User: The target is the ribonuclease P protein component from Euzebyales, and the binder is an 87-residue minibinder.
Target sequence: MLPSRLHRSSDIRAVLTGRNVVHGGDVVVHATGRARRAGGAGTGTGRDATRVAVVAGRKVGGAVQRNRAKRRLRAALAGGTLPPGLDVVVVARRGVLTADFTSLRTELAGLVRRAASRIPIAS
Starting binder sequence: NKKYRKDLIILLNKAKKYLENPNSENPEERPDPYDLLKAAVKLRDKIDIDEEILDILTELLPDEDSEEFEEKMKKFYRLMIKLVLGQ

This is the structural model for those sequences.
């Protein structure tokens, strides 16, 4: 149930340099639509799968706290259904460490849906 | 705006302090790569920040504890200080 991972630095940079950001109390969500340049007709290989990168910087705490924040966010994302066709970067804020897990999952799902609603459908 | 330039200068002065004492136990002494990336993106048209510099910033987002990552971070801080502060 884990979403596909966003690994390439150039892909992550493209998400973060865009203007589509939604702020929550515990996380910041950046998102962009993926299939921009492909004459690729989505040949049924999973190109529609949303890819996610999770980021936790030193504002969250030390290495233990950062790893815990990443684990909490990945678990929260695994429990839900993400809109398809996105590249998403989730940036942890300090509150991720103490937030109620059910609340965190609800918050993340809402932020991703809001970010998705801002992406143009056709161009 | 002048606000984003102030923010970037503040972050780079933190980077200079970090370079003076890189073995600090206080993780808040160096700038968060995410904050640097945000400032750099907003100023890229006004300063000479190319896509390679932005890619390096993105690679620093995981903030790993390895020696290899630390050297990459220090090299990057020196480049940004030279580019933005003229040093």
């Amino acid at each position: 149930m884990l979403p596909s991972r966003l690994h390439r630095s150039s892909d992550i940079r493209a998400v973060l340099t865009g203007r589509n950001v939604v702020h929550g109390g515990d996380v910041v969500v950046h998102a962009t639509g993926r299939a921009r340049r492909a004459g690729g007709a989505g040949t049924g290989t999973g190109r529609d799968a949303t890819r996610v990168a999770v980021v936790a910087g030193r504002k969250v705490g030390g290495a233990v706290q950062r790893n815990r924040a990443k684990r909490r966010l990945r678990a929260a994302l695994a429990g839900g259904t993400l809109p398809p066709g996105l590249d998403v970067v989730v940036v942890a804020r300090r509150g991720v460490l103490t937030a109620d897990f059910t609340s965190l999952r609800t918050e993340l799902a809402g932020l991703v849906r809001r970010a998705a609603s801002r992406i143009p459908i056709a161009s | 705006n002048k606000k984003y330039r102030k923010d970037l200068i503040i972050l780079l002065n933190k980077a200079k302090k970090y370079l003076e004492n890189p073995n600090s136990e206080n993780p808040e002494e160096r700038p968060d790569p995410y904050d640097l990336l945000k400032a750099a993106v907003k100023l890229r048209d006004k300063i000479d920040i190319d896509e390679e510099i932005l890619d390096i910033l993105t690679e620093l987002l995981p903030d790993e504890d390895s020696e290899e990552f630390e050297e990459k971070m220090k090299k990057f801080y020196r480049l940004m200080i030279k580019l933005v502060l003229g040093q």
Everything said here about structure or binding comes from computed predictions, not from experiments. Take E51I/L54I first, two changes in the binder's helix 3. Which direction does the predicted affinity for the target move?

Reply: Downward, plainly. In the starting design, the binder's Glu51 forms a salt bridge with the target's Arg13, and Leu54 rests against the same arginine. The mutant yields no reliable placement, so there are no new contacts to compare. Isoleucine at 51 cannot pair with Arg13's charge, which may be part of the cost, but the two changes came together and neither can be blamed alone. The starting design remains the working design.

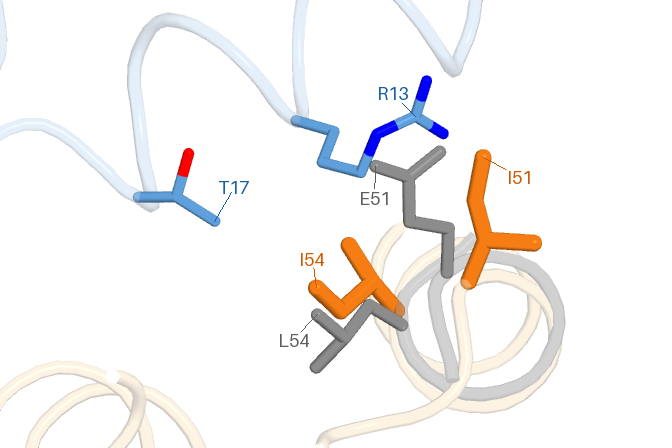
Close-up of E51I/L54I, with the old side chains in gray, the new ones in orange and the target's Arg13 and Thr17 in blue. These views use one predicted model apiece and draw its polar contacts as dashes; the discussion ignores those that don't recur across predictions.

User: Next is D55P, one residue further along helix 3. Does it strengthen how the binder is predicted to hold onto the target?

Reply: No, predicted binding gets weaker, by a plain margin. Asp55 lies against the target's Arg13 and forms a salt bridge with it. Proline carries no charge and also fits poorly within a helix, so the loss could come from the missing salt bridge, a disturbed helix or both. The model gives no dependable pose that would separate them. Asp55 stays.

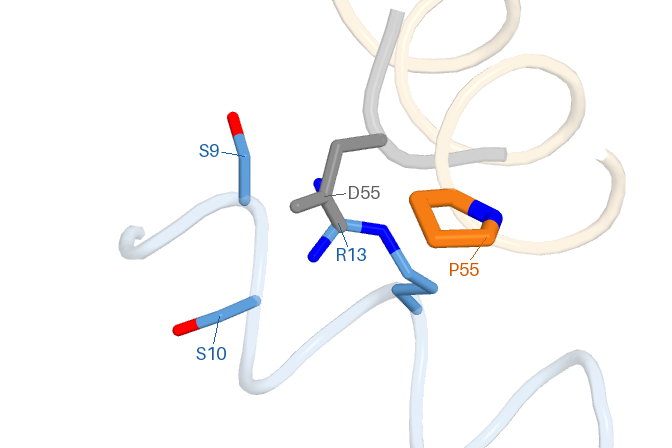
Close-up of D55P, with the target's Ser9, Ser10 and Arg13 drawn.

User: Still in helix 3, consider E59K, which swaps a negative side chain for a positive one. Does it disrupt the binder's predicted association with the target?

Reply: Yes, association is predicted to be disrupted, again plainly. Glu59 sits against the target's Ser9, a small polar residue, and makes no salt bridge there. The likely problem is what lysine brings: another positive charge facing a target surface that already presents Arg13 and other basic residues. The mutant's pose is too uncertain to show where the lysine would go. The working design is still the starting one.

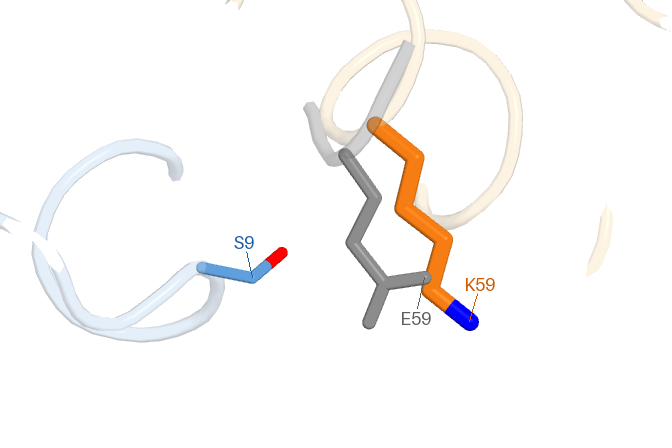
Close-up of E59K, with the target's Ser9 drawn.

User: Now D63S, in the loop that follows helix 3. Does it raise, lower or preserve predicted binding to the target?

Reply: It raises it, by a plain margin. That is not obvious from charge, because Asp63 is near the target's Arg58 and Arg66, though it only grazes them and Gly57. Ser63 has no lasting contact at all. Elsewhere, the binder's Arg44 gains a hydrogen bond to the backbone of Thr17, and Phe69 now lies against Arg58, while Arg30 loses its packing there. These shifts accompany the gain, but they don't show how the serine causes it. Ser63 is carried forward.

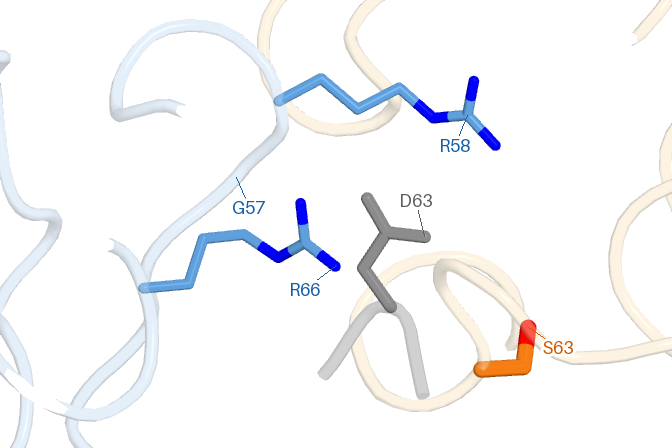
Close-up of D63S, with the target's Gly57, Arg58 and Arg66 drawn.

User: With Ser63 in place, try E51Y in helix 3. Does it hurt or help the binder's predicted binding to the target?

Reply: It hurts, by a large margin. Glu51 still has its salt bridge with the target's Arg13, and tyrosine, though large and able to hydrogen-bond, has no negative charge to replace it. This time position 51 changes alone, so the result supports a real need for glutamate there. The mutant itself has no trustworthy pose to confirm the reason. Glu51 is kept.

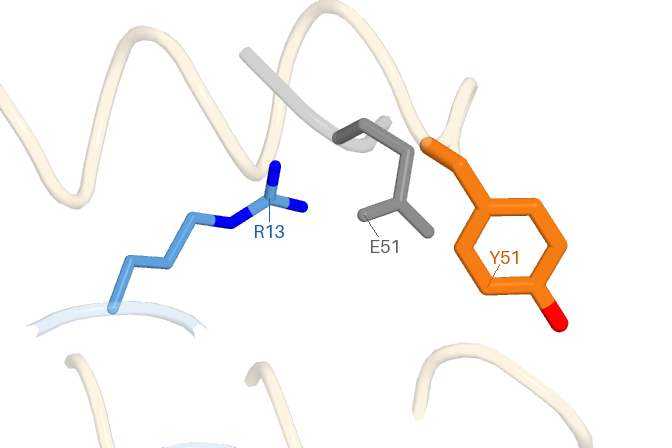
Close-up of E51Y, with the mutant laid onto the working design's pose and the target's Arg13 drawn.

User: R44E reverses a charge in helix 2. Could it give the binder a tighter predicted hold on the target?

Reply: No, the hold is predicted to be much looser. In the working design, Arg44's side chain hydrogen-bonds to the backbone of the target's Thr17. The prediction finds no settled position for the glutamate mutant, so what replaces that bond is unknown. A negative charge might look welcome beside a basic target, but this position doesn't follow that simple rule, and the contacts don't fully say why. Arg44 remains.

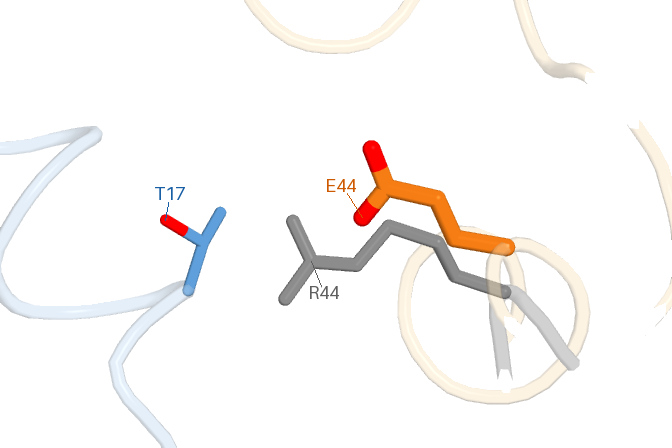
Close-up of R44E, with the target's Thr17 drawn.

User: Here are two changes at once, D32R/F69W, the first in a loop before helix 2 and the second in helix 4. Which direction does predicted affinity move?

Reply: Downward, and far. Asp32 lies against the target's Lys59, while Phe69 lies against Arg58. Arginine at 32 would set a positive charge near two basic residues, a probable source of repulsion. Tryptophan keeps an aromatic ring at 69 but is bulkier. No firm pose emerges, and the pair can't be untangled from this mutant. Both original residues stay in the working design.

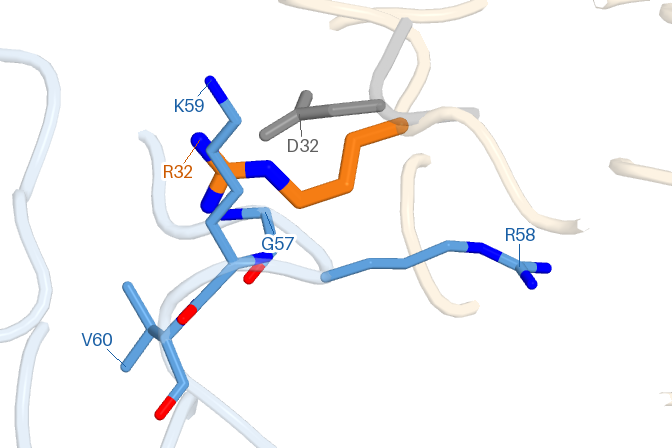
Close-up of the D32R part of the double mutant, laid onto the working design's pose, with the target's Gly57, Arg58, Lys59 and Val60 drawn.

User: K38M, in helix 2, replaces a charged side chain with a greasy one. Does it strengthen the predicted grip on the target?

Reply: Yes, it is predicted to strengthen binding, plainly. Lys38 has no lasting contact with the target, whereas Met38 packs against Leu16 and His30. A flexible, nonpolar side chain suits Leu16 well, which probably contributes. The gain comes even though Arg44 loses its hydrogen bond to Thr17's backbone, so losing that bond isn't necessarily costly. Met38 joins Ser63 in the working design.

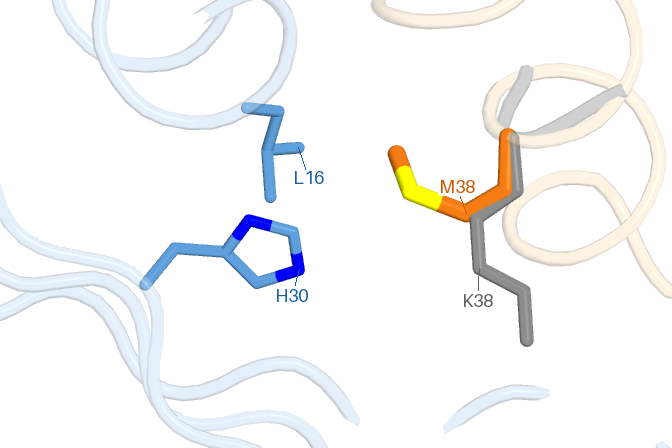
Close-up of K38M, with the target's Leu16 and His30 drawn.

User: Return to position 32 with D32K/S63N, two loop changes made together. Do they disrupt the predicted association?

Reply: Yes, association is predicted to be severely disrupted. Asp32's side chain hydrogen-bonds to the backbone of the target's Arg58 and the residue packs against Lys59. Ser63 only brushes Arg58. Lysine at 32 would again bring positive charge to a basic patch, which is the more evident hazard, but asparagine at 63 changed too and its share is unknown. The modelled pose is too unsure to read. Asp32 and Ser63 both stay.

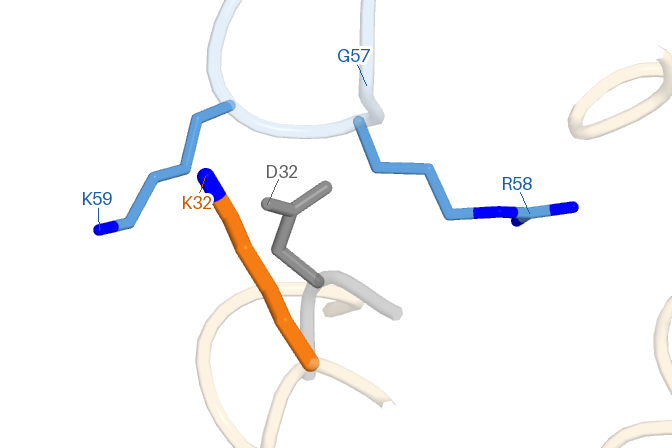
Close-up of the D32K part of the double mutant, laid onto the working design's pose, with the target's Gly57, Arg58 and Lys59 drawn.

User: P62I/E64L changes the end of helix 3 and the loop just after it. Does the pair raise, lower or preserve predicted binding?

Reply: It raises it, plainly. Pro62 has no steady partner on the target, while Ile62 packs against Ser9 and Ile12. Glu64 gives up salt bridges with Arg66 and Lys70, but Leu64 lies against Gly57, Arg58 and Arg66. Nearby, Pro31's backbone gains a hydrogen bond to Arg58, and Asp32 shifts its packing from Lys59 to Gly57 and Arg58. Asp35 also loses packing on Lys59. The added nonpolar contact probably outweighs the lost charge pairs, though credit can't be divided between the two changes. Both are carried forward.

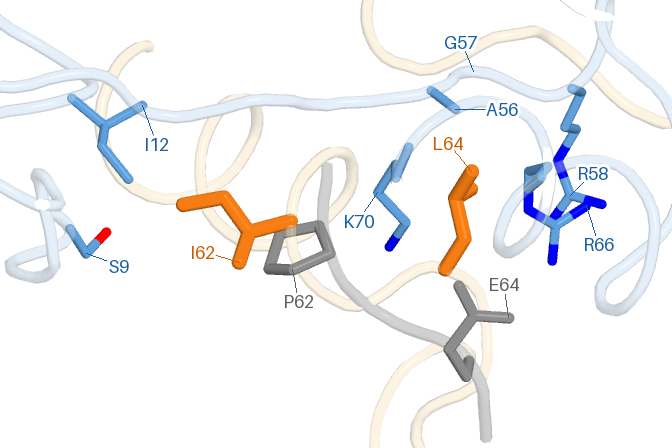
Close-up of P62I/E64L, with the target's Ser9, Ile12, Ala56, Gly57, Arg58, Arg66 and Lys70 drawn.

User: I62V trims the new isoleucine slightly. Does it hurt or help predicted binding?

Reply: Neither; predicted binding is about the same. Val62 keeps its packing on the target's Ile12 but loses the contact with Ser9. Both side chains are nonpolar and branched, so keeping the greasy contact with Ile12 may be enough. The working design keeps Ile62.

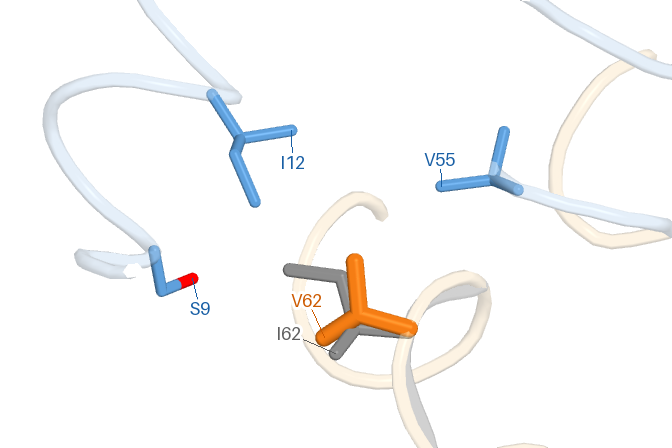
Close-up of I62V, with the target's Ser9, Ile12 and Val55 drawn.

User: Position 59 in helix 3 comes up again, this time as E59L. Could it give a tighter predicted hold?

Reply: No, the hold is predicted to stay similar. Glu59 and Leu59 each touch the target's Ser9 only lightly, although Asp32 regains packing on Lys59. Removing the negative charge is tolerated here, whereas E59K was predicted to weaken an earlier working design. That fits the idea that added positive charge is the trouble, rather than loss of the glutamate. Glu59 stays.

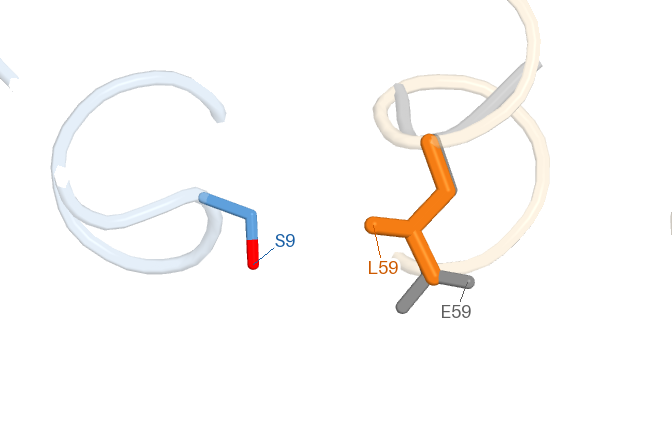
Close-up of E59L, with the target's Ser9 drawn.

User: D32N/L37F pairs a loop change with one in helix 2. Which way does predicted affinity go?

Reply: Downward, plainly. Asp32 packs on the target's Gly57 and Arg58, and its side chain hydrogen-bonds to the backbone of Arg58 and Lys59. Asn32 retains only faint contact with all three. Phe37, meanwhile, reaches more than Leu37 did: Arg13 and Thr17 as well as Leu16. Thr58 and Leu61 also gain contacts, on Ser9 and Leu16, while Pro33, Arg44 and Leu54 each lose one. Losing aspartate's charge and hydrogen bonds is a reasonable suspect, but the pairing leaves it unproven. Neither change is kept.

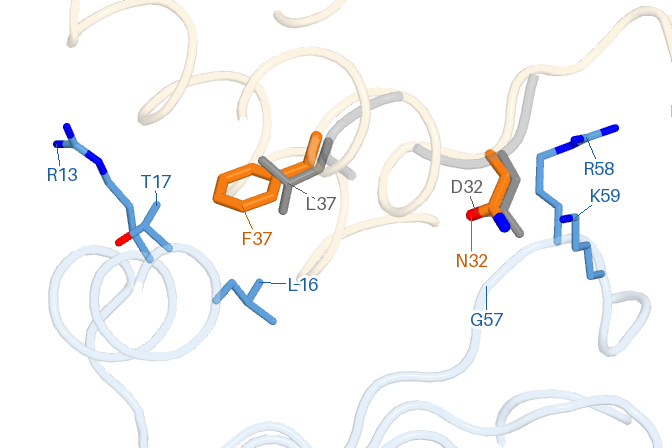
Close-up of D32N/L37F, with the target's Arg13, Leu16, Thr17, Gly57, Arg58 and Lys59 drawn.

User: D45E, in helix 2, keeps the negative charge and lengthens the side chain. Does it strengthen the predicted hold?

Reply: No, predicted binding gets much weaker. Asp45 makes a salt bridge with the target's Arg19. Glutamate could in principle pair with arginine too, so charge alone doesn't account for the drop. The extra length may not suit this spot, but the mutant has no dependable pose to test that. Asp45 stays.

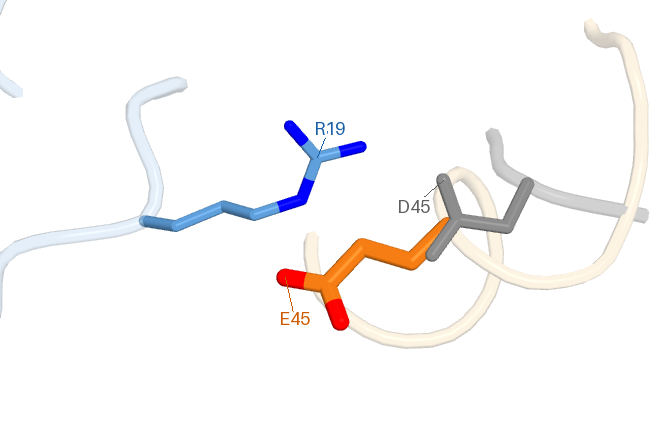
Close-up of D45E, with the target's Arg19 drawn.

User: L37N puts a polar side chain at position 37 of helix 2, with nothing else altered. Does it disrupt predicted association?

Reply: No, association is predicted to be essentially unaffected. Leu37 packs against the target's Leu16, and Asn37 merely skims it. Pro33 loses its contact with Arg58 and Arg44 its hydrogen bond to Thr17's backbone, while Asp32 gains packing on Lys59. The leucine's contact therefore seems to contribute little on its own, perhaps because Met38 also covers Leu16. Leu37 stays in the working design.

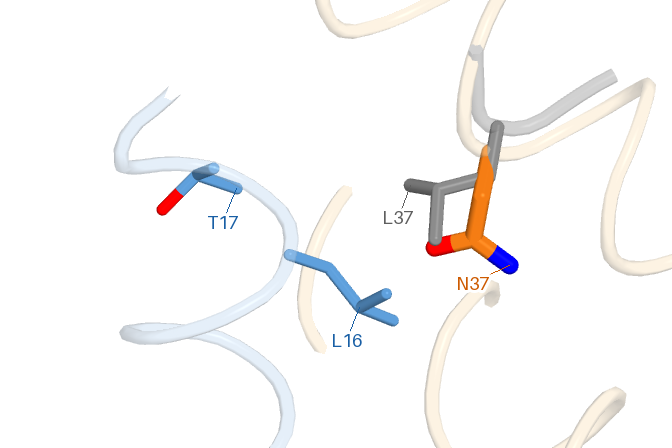
Close-up of L37N, with the target's Leu16 and Thr17 drawn.

User: And Y34S, near the start of helix 2: does it raise, lower or preserve predicted binding?

Reply: It lowers it, by a large margin. Tyr34 hydrogen-bonds to the target's His30 and packs against both His30 and Val91. Serine is polar but far smaller and has no aromatic ring, so it probably can't fill the same space. No reliable pose is available for the mutant. Tyr34 stays.

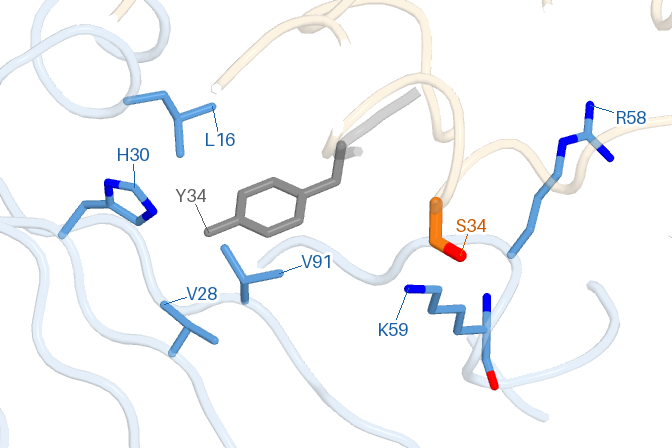
Close-up of Y34S, with the mutant laid onto the working design's pose and the target's Leu16, Val28, His30, Arg58, Lys59 and Val91 drawn.

User: Which design ends up best, and what does this target want from a binder?

Reply: The best is the working design carrying K38M, P62I, D63S and E64L, predicted to bind far better than the starting design.
Final binder sequence: NKKYRKDLIILLNKAKKYLENPNSENPEERPDPYDLLMAAVKLRDKIDIDEEILDILTELLISLDSEEFEEKMKKFYRLMIKLVLGQ

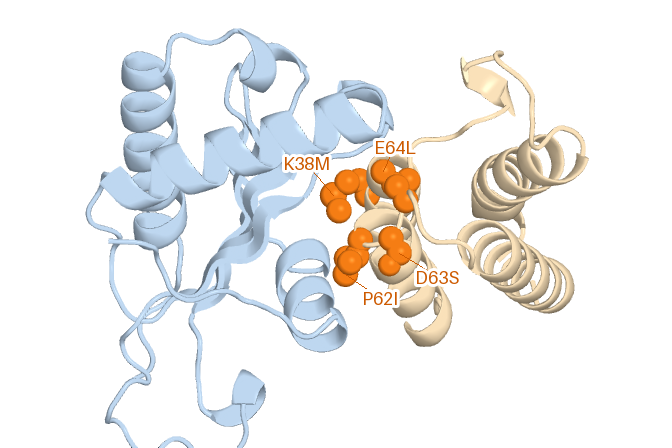
The whole final complex, with the target in pale blue, the binder in pale orange and the side chains that differ from the start as orange spheres.

Reply: The predictions favor acidic side chains opposite the target's basic residues. Glu51 faces Arg13, and its replacement by tyrosine alone is strongly disfavored. Asp55 also pairs with Arg13, though only proline was tried there. Asp45 faces Arg19, where even glutamate does poorly. Asp32 holds the stretch at Arg58 and Lys59; every replacement tried there scores worse, but always alongside another change. Asp35 and Asp65 make salt bridges with Lys59 and Arg66 but were never varied.

Tyr34 appears to need its size and aromatic ring against His30 and Val91. Nonpolar side chains are favored at 38, against Leu16 and His30, and as a pair at 62 and 64, against Ser9, Ile12 and the Arg58 region. Valine serves about as well as isoleucine at 62.

Some positions are forgiving: 37 accepts asparagine and 59 accepts leucine. Avoid lysine at 59, and be wary of positive charge at 32. But don't add acid everywhere: Asp63 is better as serine, and Arg44 should not become glutamate.